# Designing a minibinder against a STAS domain-containing protein

The target was a STAS domain-containing protein from Acidobacteriota.

Target sequence: MFSVNCEKSGDVAVVKCAGRIVRGEAVYTLKSTVSAQGSARIIVLDLSDVESLDGGGLGTLVLLHRWARDNGIQLKLVNPSPLVYEMLERTRLNHVFDISTIHDVLNVLGTDQSEWKNSREWKCALGW

Starting binder: SNYKKYYLIYQIQFFQDFLDFLKDERFFNEDFEKAKGEDDDDFFDEIYNYISKILKELIEELFSD

Here is the predicted structure of the unmutated complex.
């Protein structure tokens, strides 16, 4: 089944997902929950308990990424499973998304310098 | 073996669902699409074209041999 839980601390929202991100109610709930965090500076999408996603799930992450960029919000994907990460690599979306470890997120919450450093490495990895 | 073929079919279905979703939701999604103008087209077009190429290669592999 799919569940999502959102907790806020200051201008950071942590959206923790569990289960399967698939087209239908799961995708709708994820979109609704994340888009409701439009006042946040950073949205952390915790994927550590996500078992799988389908193509609609991946497409939703792309839409949320663009939405966040358009609103000046940093969307960070944390701890994707090996299956989820493999799909990101096959699509090259692993270089589009800010995919972080819990340590990287804690550094960003402590200092602004960490976020632009990760962006620079991301550009170098894509050969841009 | 049959497992290899089933995994290939799974991948084709996955990427087809992804492309269909982006096409449908981008066009109908008032929350995410309408406000941003033409720069969105280049971003989604590049992803769409790349995944379409991968999908074509998978389909060709399915029917090879």
């Amino acid at each position: 089944m799919f569940s999502v839980n959102c907790e806020k601390s200051g201008d950071v929202a942590v959206v923790k997902c569990a289960g399967r991100i698939v087209r239908g109610e799961a995708v709708y709930t994820l979109k609704s929950t994340v888009s409701a965090q439009g006042s946040a500076r950073i949205i952390v999408l915790d994927l550590s308990d996500v078992e799988s996603l389908d193509g609609g799930g991946l497409g939703t992450l792309v839409l949320l990424h663009r939405w966040a960029r358009d609103n000046g919000i940093q969307l960070k994907l944390v701890n994707p499973s090996p299956l989820v990460y493999e799909m990101l690599e096959r699509t090259r979306l692993n270089h589009v998304f800010d995919i972080s470890t819990i340590h990287d997120v804690l550094n960003v919450l402590g200092t602004d310098q960490s976020e632009w450093k990760n962006s620079r490495e991301w550009k170098c990895a894509l050969g841009w | 073996s049959n497992y290899k073929k089933y995994y290939l079919i799974y991948q084709i279905q996955f990427f087809q669902d992804f492309l269909d979703f982006l096409k449908d939701e981008r066009f109908f999604n008032e929350d995410f699409e309408k406000a941003k103008g033409e720069d969105d087209d280049d971003f989604f077009d590049e992803i769409y074209n790349y995944i379409s190429k991968i999908l074509k290669e998978l389909i060709e592999e399915l029917f090879s041999d």

All structures and outcomes here were computed, so statements about binding describe the quality of a predicted interface and were never tested by experiment.

1. Gln11Leu, in the binder's first helix, gave a predicted gain over the starting design. Glutamine had only grazed target Arg90, whereas leucine lay against both Arg90 and Met87. A nonpolar side chain probably suited the methionine and the aliphatic stem of the arginine better than an amide did. The change was kept.

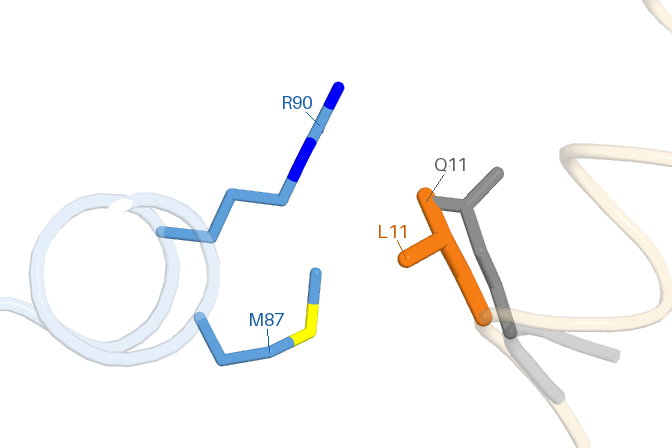
Gln11Leu beside target Met87 and Arg90, with the old side chain gray, the new one orange and target residues blue. Dashes in these pictures mark polar contacts in a single prediction; the discussion ignores those that don't recur across predictions.

2. Asp40Ser and Ile51Thr, both in the third helix, brought a large predicted gain and were carried forward. Asp40 had formed a salt bridge with target Arg66 but also sat near target Asp70; serine was neutral and only brushed Arg66. Thr51 largely gave up isoleucine's contact with target Thr91. Relief of charge repulsion may have helped, though the thinner contacts hardly explained so large an effect.

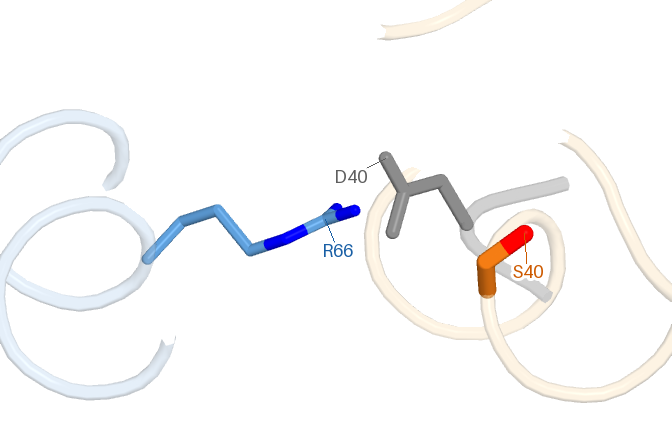
Asp40Ser beside target Arg66, with the old binder laid onto the new pose.

3. Asp24Glu, Ala35Ile and Lys36Tyr made a better predicted binder, and all were kept. None of the old residues had touched the target steadily. The longer Glu24 reached a salt bridge with target Arg23. In the second helix, Tyr36 settled against target Leu63, Arg66 and Trp67, while Ile35 skimmed Trp67, Asp70 and Asn71. Both the charge pair and the aromatic packing plausibly contributed.

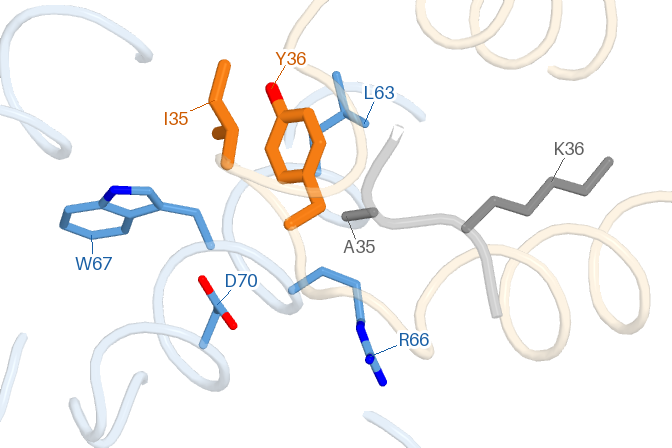
Lys36Tyr and Ala35Ile with target Leu63, Arg66, Trp67 and Asp70, the old binder superimposed on the new pose.

4. With Leu11Glu and Glu25Phe, the predicted effect was strongly negative, and neither was kept. Glu11 paired with target Arg90 but abandoned Met87 and brought its charge near target Glu86, probably a poor exchange. Phe25 merely met target Leu63, as the glutamate had, while binder Tyr36 lost its contact with that leucine.

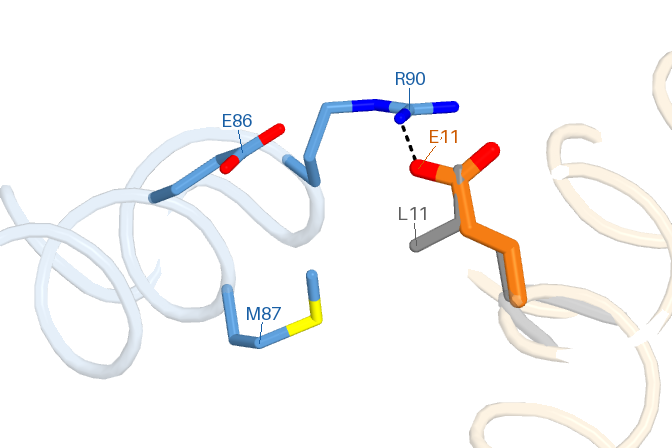
Leu11Glu among target Glu86, Met87 and Arg90.

5. Phe14Ile, Phe43Asn and Ile47Leu produced a large predicted loss and were dropped. Phe14 had covered target Leu53, Asp54, Gly55, Leu58 and Met87; isoleucine reached only Asp54 and Met87. Phe43 had spanned target Val62, His65, Arg66 and Val96, whereas asparagine just grazed Arg66. Leu47 also loosened the contact with target Leu93. Reduced nonpolar coverage was the likely cause.

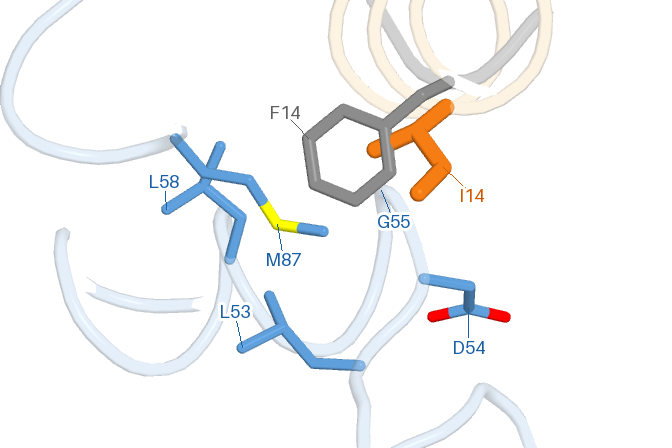
Phe14Ile with target Leu53, Asp54, Gly55, Leu58 and Met87.

6. Glu46Asp left predicted binding about the same and was not adopted. The change shortened a third-helix side chain while preserving its charge, and neither version made steady contact with the target in this design.

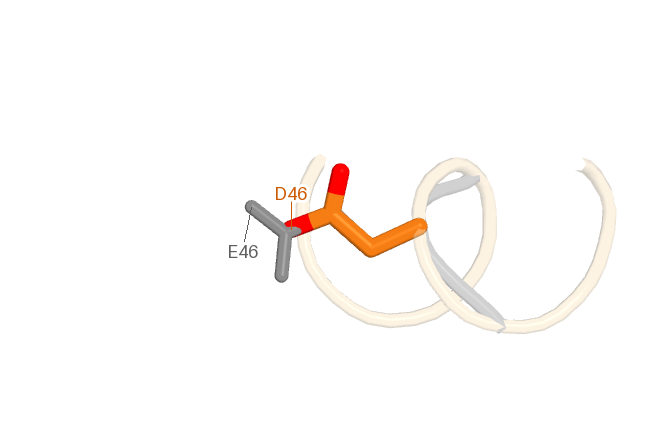
Glu46Asp, with no target residue close enough to be drawn.

7. For Asp41Val, Ile47Val and Tyr50Phe, the predicted effect was positive, making this the best design so far. Position 47 switched from target Leu93 to Trp128. Phe50 lost tyrosine's hydrogen bond to target Arg92, but stayed against Thr91 and Arg92 and also met Trp128. Position 41 remained off the interface, and binder Ser40 gained a hydrogen bond to target Arg66. Nonpolar packing around the tryptophan may have accounted for the improvement.

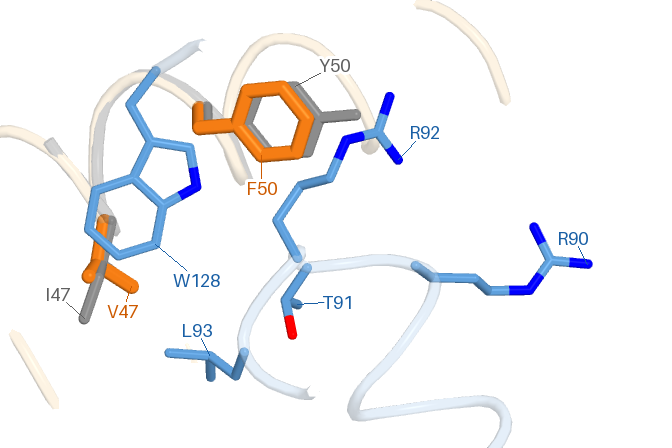
Tyr50Phe and Ile47Val near target Thr91, Arg92, Leu93 and Trp128, with the old binder laid onto the new pose.

8. Asp42Gln and Glu46Asn were essentially neutral for predicted binding and were not retained. In the best design so far, Glu46 now rested against target Trp122 and Lys123, forming a salt bridge with the lysine, and Asp42 brushed Trp122. Neither amide held a steady contact, which suggested that these interactions were worth little.

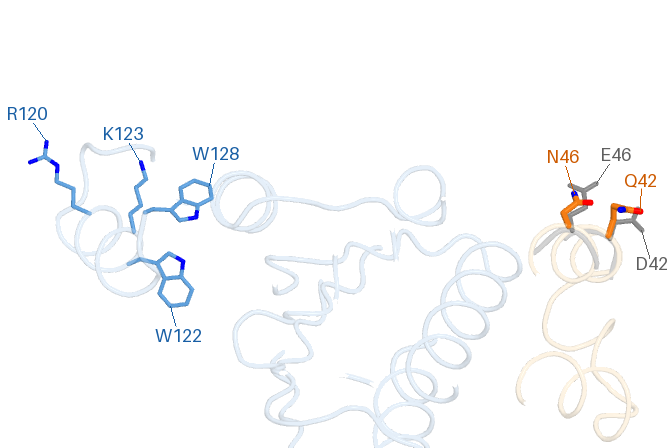
Glu46Asn and Asp42Gln with target Arg120, Trp122, Lys123 and Trp128.

9. Phe21Asp, Ser40Gly and Asp42Trp yielded a far poorer predicted binder, which was set aside. Phe21 had stretched from the first helix across target Arg23, Gly56, Gly59, Thr60 and Leu63. Aspartate offered only a salt bridge to Arg23, and binder Glu24 lost its own. Gly40 gave up the hydrogen bond to target Arg66, and Trp42 found no steady partner. Glycines leave a helix surface open, so a broad ring probably fitted there better than a carboxylate.

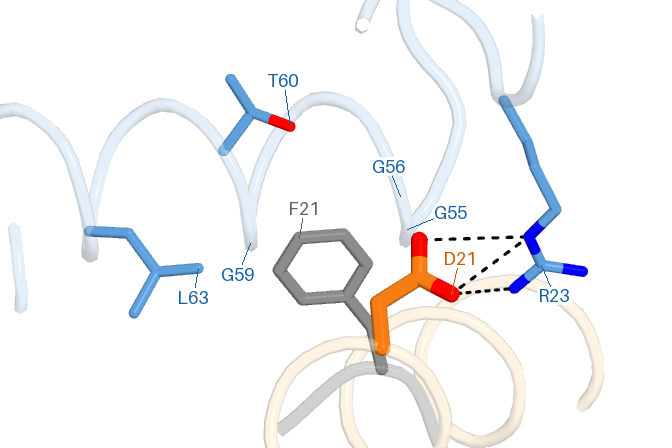
Phe21Asp with target Arg23, Gly56, Gly59, Thr60 and Leu63.

10. Phe14Trp, Phe21His and Glu46Val were predicted to diminish binding greatly and were discarded. Trp14 kept most of phenylalanine's contacts and hydrogen-bonded to the backbone of target Leu53. His21 hydrogen-bonded to target Thr60 but let go of Arg23 and Leu63, while Val46 moved to target Leu126 and Trp128. Binder Asp17 lost its hydrogen bonds to the backbone of target Gly55 and Gly56. The new polar interactions apparently did not repay what was disturbed.

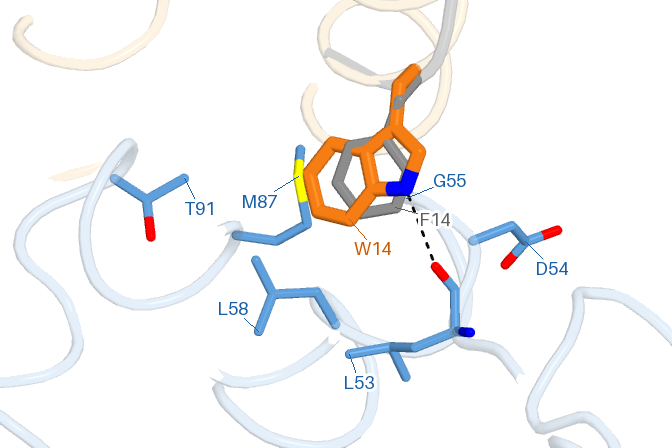
Phe14Trp among target Leu53, Asp54, Gly55, Leu58, Met87 and Thr91.

11. Phe15Val, Phe18Leu and Asp42Tyr led to a predicted loss and were not kept. Phe15 had leaned on target Arg90 and Thr91, but valine scarcely reached Thr91. Leu18 retained target Gly55 and Leu58 while losing Gly59 and Val62, and Tyr42 made no steady contact. The smaller first-helix side chains seemed unable to cover what the rings had.

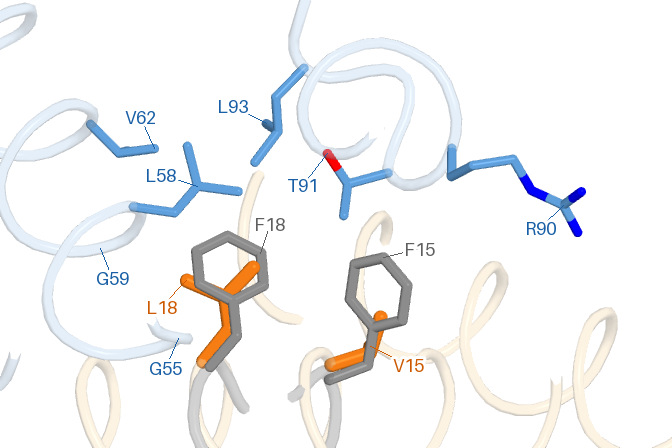
Phe18Leu and Phe15Val with target Gly55, Leu58, Gly59, Val62, Arg90 and Thr91.

12. Phe14Ser caused a large predicted loss, so phenylalanine stayed. Of the patch the ring had covered, serine only brushed target Gly55 and Met87, and binder Leu11 also came off Met87. Binder Tyr10 picked up contacts with target Leu53 and Leu83, evidently without compensating. Made alone, this change tied the loss directly to position 14.

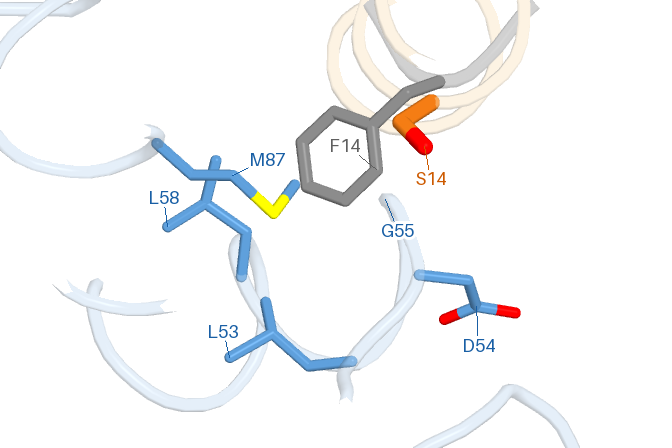
Phe14Ser beside target Leu53, Asp54, Gly55, Leu58 and Met87.

13. Glu25Ala, Asp39Glu and Phe50His had a strongly negative predicted effect and were dropped. Ala25 still touched target Leu63 but lacked the salt bridge that Glu25 made to target Lys31. Asp39 had paired with target Arg66 and Arg69, whereas glutamate held only Arg69. His50 stayed on target Thr91 and Arg92 but lost Trp128. The missing charge pairs, the reduced aromatic packing or both could have been responsible.

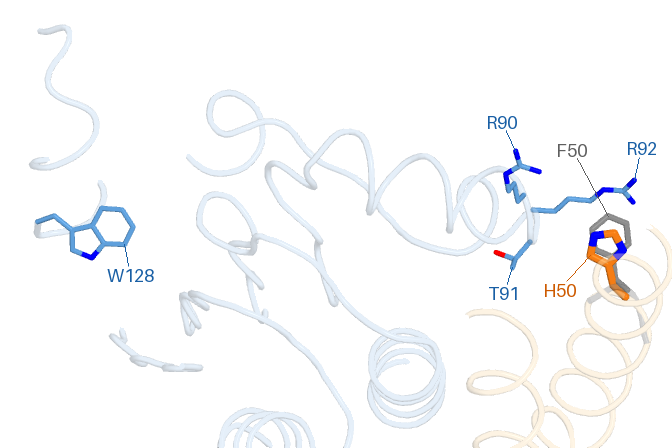
Phe50His with target Arg90, Thr91, Arg92 and Trp128.

14. The design with Ile35Val, Phe43Ala and Glu46Arg was a much poorer predicted binder and went no further. Alanine lost the contacts of Phe43 with target Arg66, Val96, Trp122 and Trp128. Arg46 reversed the charge that had paired with target Lys123 and left the interface. The binder shifted, bringing Val35 lightly against target Val62, His65, Arg66 and Val96. Since position 46 had shed its contacts harmlessly before, the missing ring was the likelier cause.

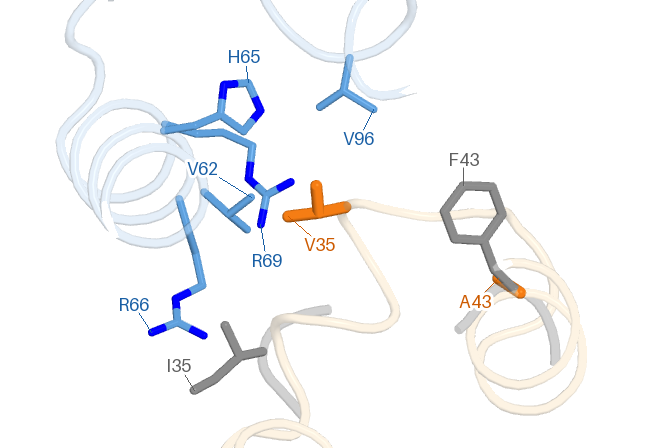
Phe43Ala and Ile35Val with target Val62, His65, Arg66, Arg69 and Val96, the old binder superimposed on the new pose.

15. Tyr36His was predicted to diminish binding, and tyrosine was retained. Histidine left target Leu63, Arg66 and Trp67 and only grazed Asp70. The smaller, more polar ring presumably covered this patch less well, and added contacts from binder Phe43 and Phe44 did not make up the difference.

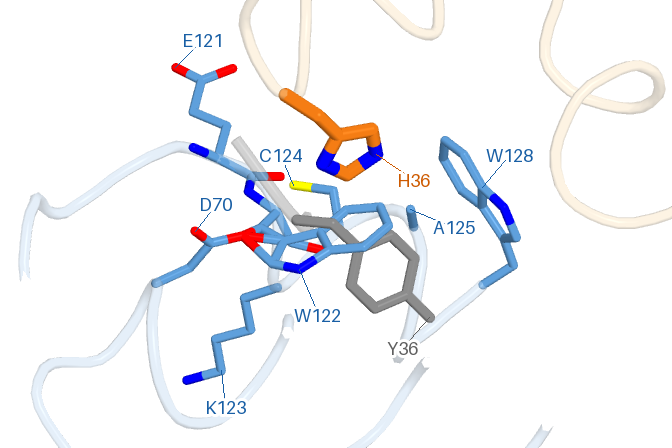
Tyr36His with target Asp70, Trp122, Lys123 and Trp128, the old binder laid onto the new pose.

16. Phe15Met and Asp39Met resulted in a large predicted loss and were not adopted. Met15 kept target Thr91 but lost Arg90. Met39 replaced the salt bridges to target Arg66 and Arg69 with a glancing touch on Arg66, and binder Tyr36 slipped off that arginine. Flexible, neutral methionine apparently could not stand in for the ring, the charge or both.

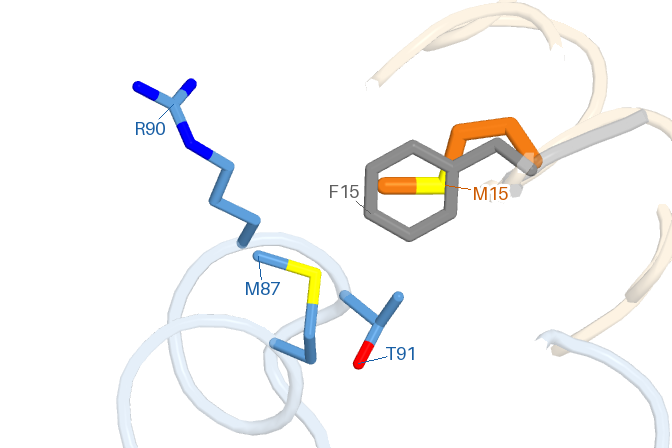
Phe15Met with target Met87, Arg90 and Thr91.

The best design overall was design 7, a far better predicted binder than the start. It carried Gln11Leu, Asp24Glu, Ala35Ile, Lys36Tyr, Asp40Ser, Asp41Val, Ile47Val, Tyr50Phe and Ile51Thr.

Final binder: SNYKKYYLIYLIQFFQDFLDFLKEERFFNEDFEKIYGEDSVDFFDEVYNFTSKILKELIEELFSD

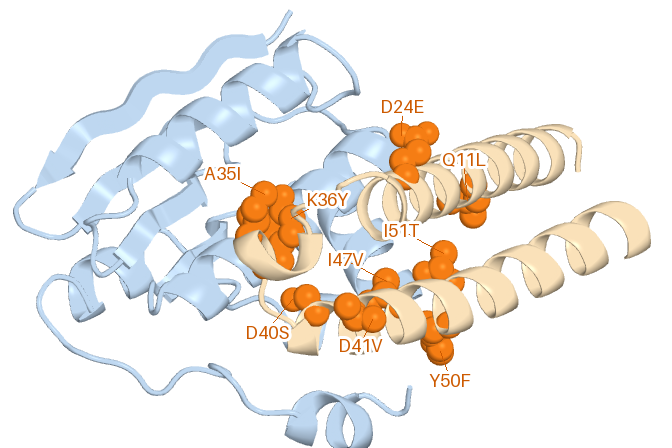
The final complex, with the target pale blue, the binder pale orange and side chains that differ from the start as orange spheres.

The predictions favored a broad, mostly aromatic binder face. On the first helix, Phe14, Phe18 and Phe21 covered the glycine-rich target surface from Leu53 to Leu63, with Leu11 and Phe15 around target Met87, Arg90 and Thr91. Binder Tyr36 lay by target Leu63 and Trp67, and binder Phe43, Val47 and Phe50 gathered around target Trp128. Single changes supported leucine at 11, phenylalanine at 14 and tyrosine at 36; the other preferences were inferred from combined changes.

Around this face, the favored design placed binder Asp17 and Glu24 at target Arg23, Glu25 at target Lys31, and Asp39 at target Arg66 and Arg69, with a small neutral serine at 40. The predictions argued against shrinking the interface rings or replacing them with polar residues, even in return for a hydrogen bond or salt bridge, and more tentatively against placing acids near target Asp70 or Glu86.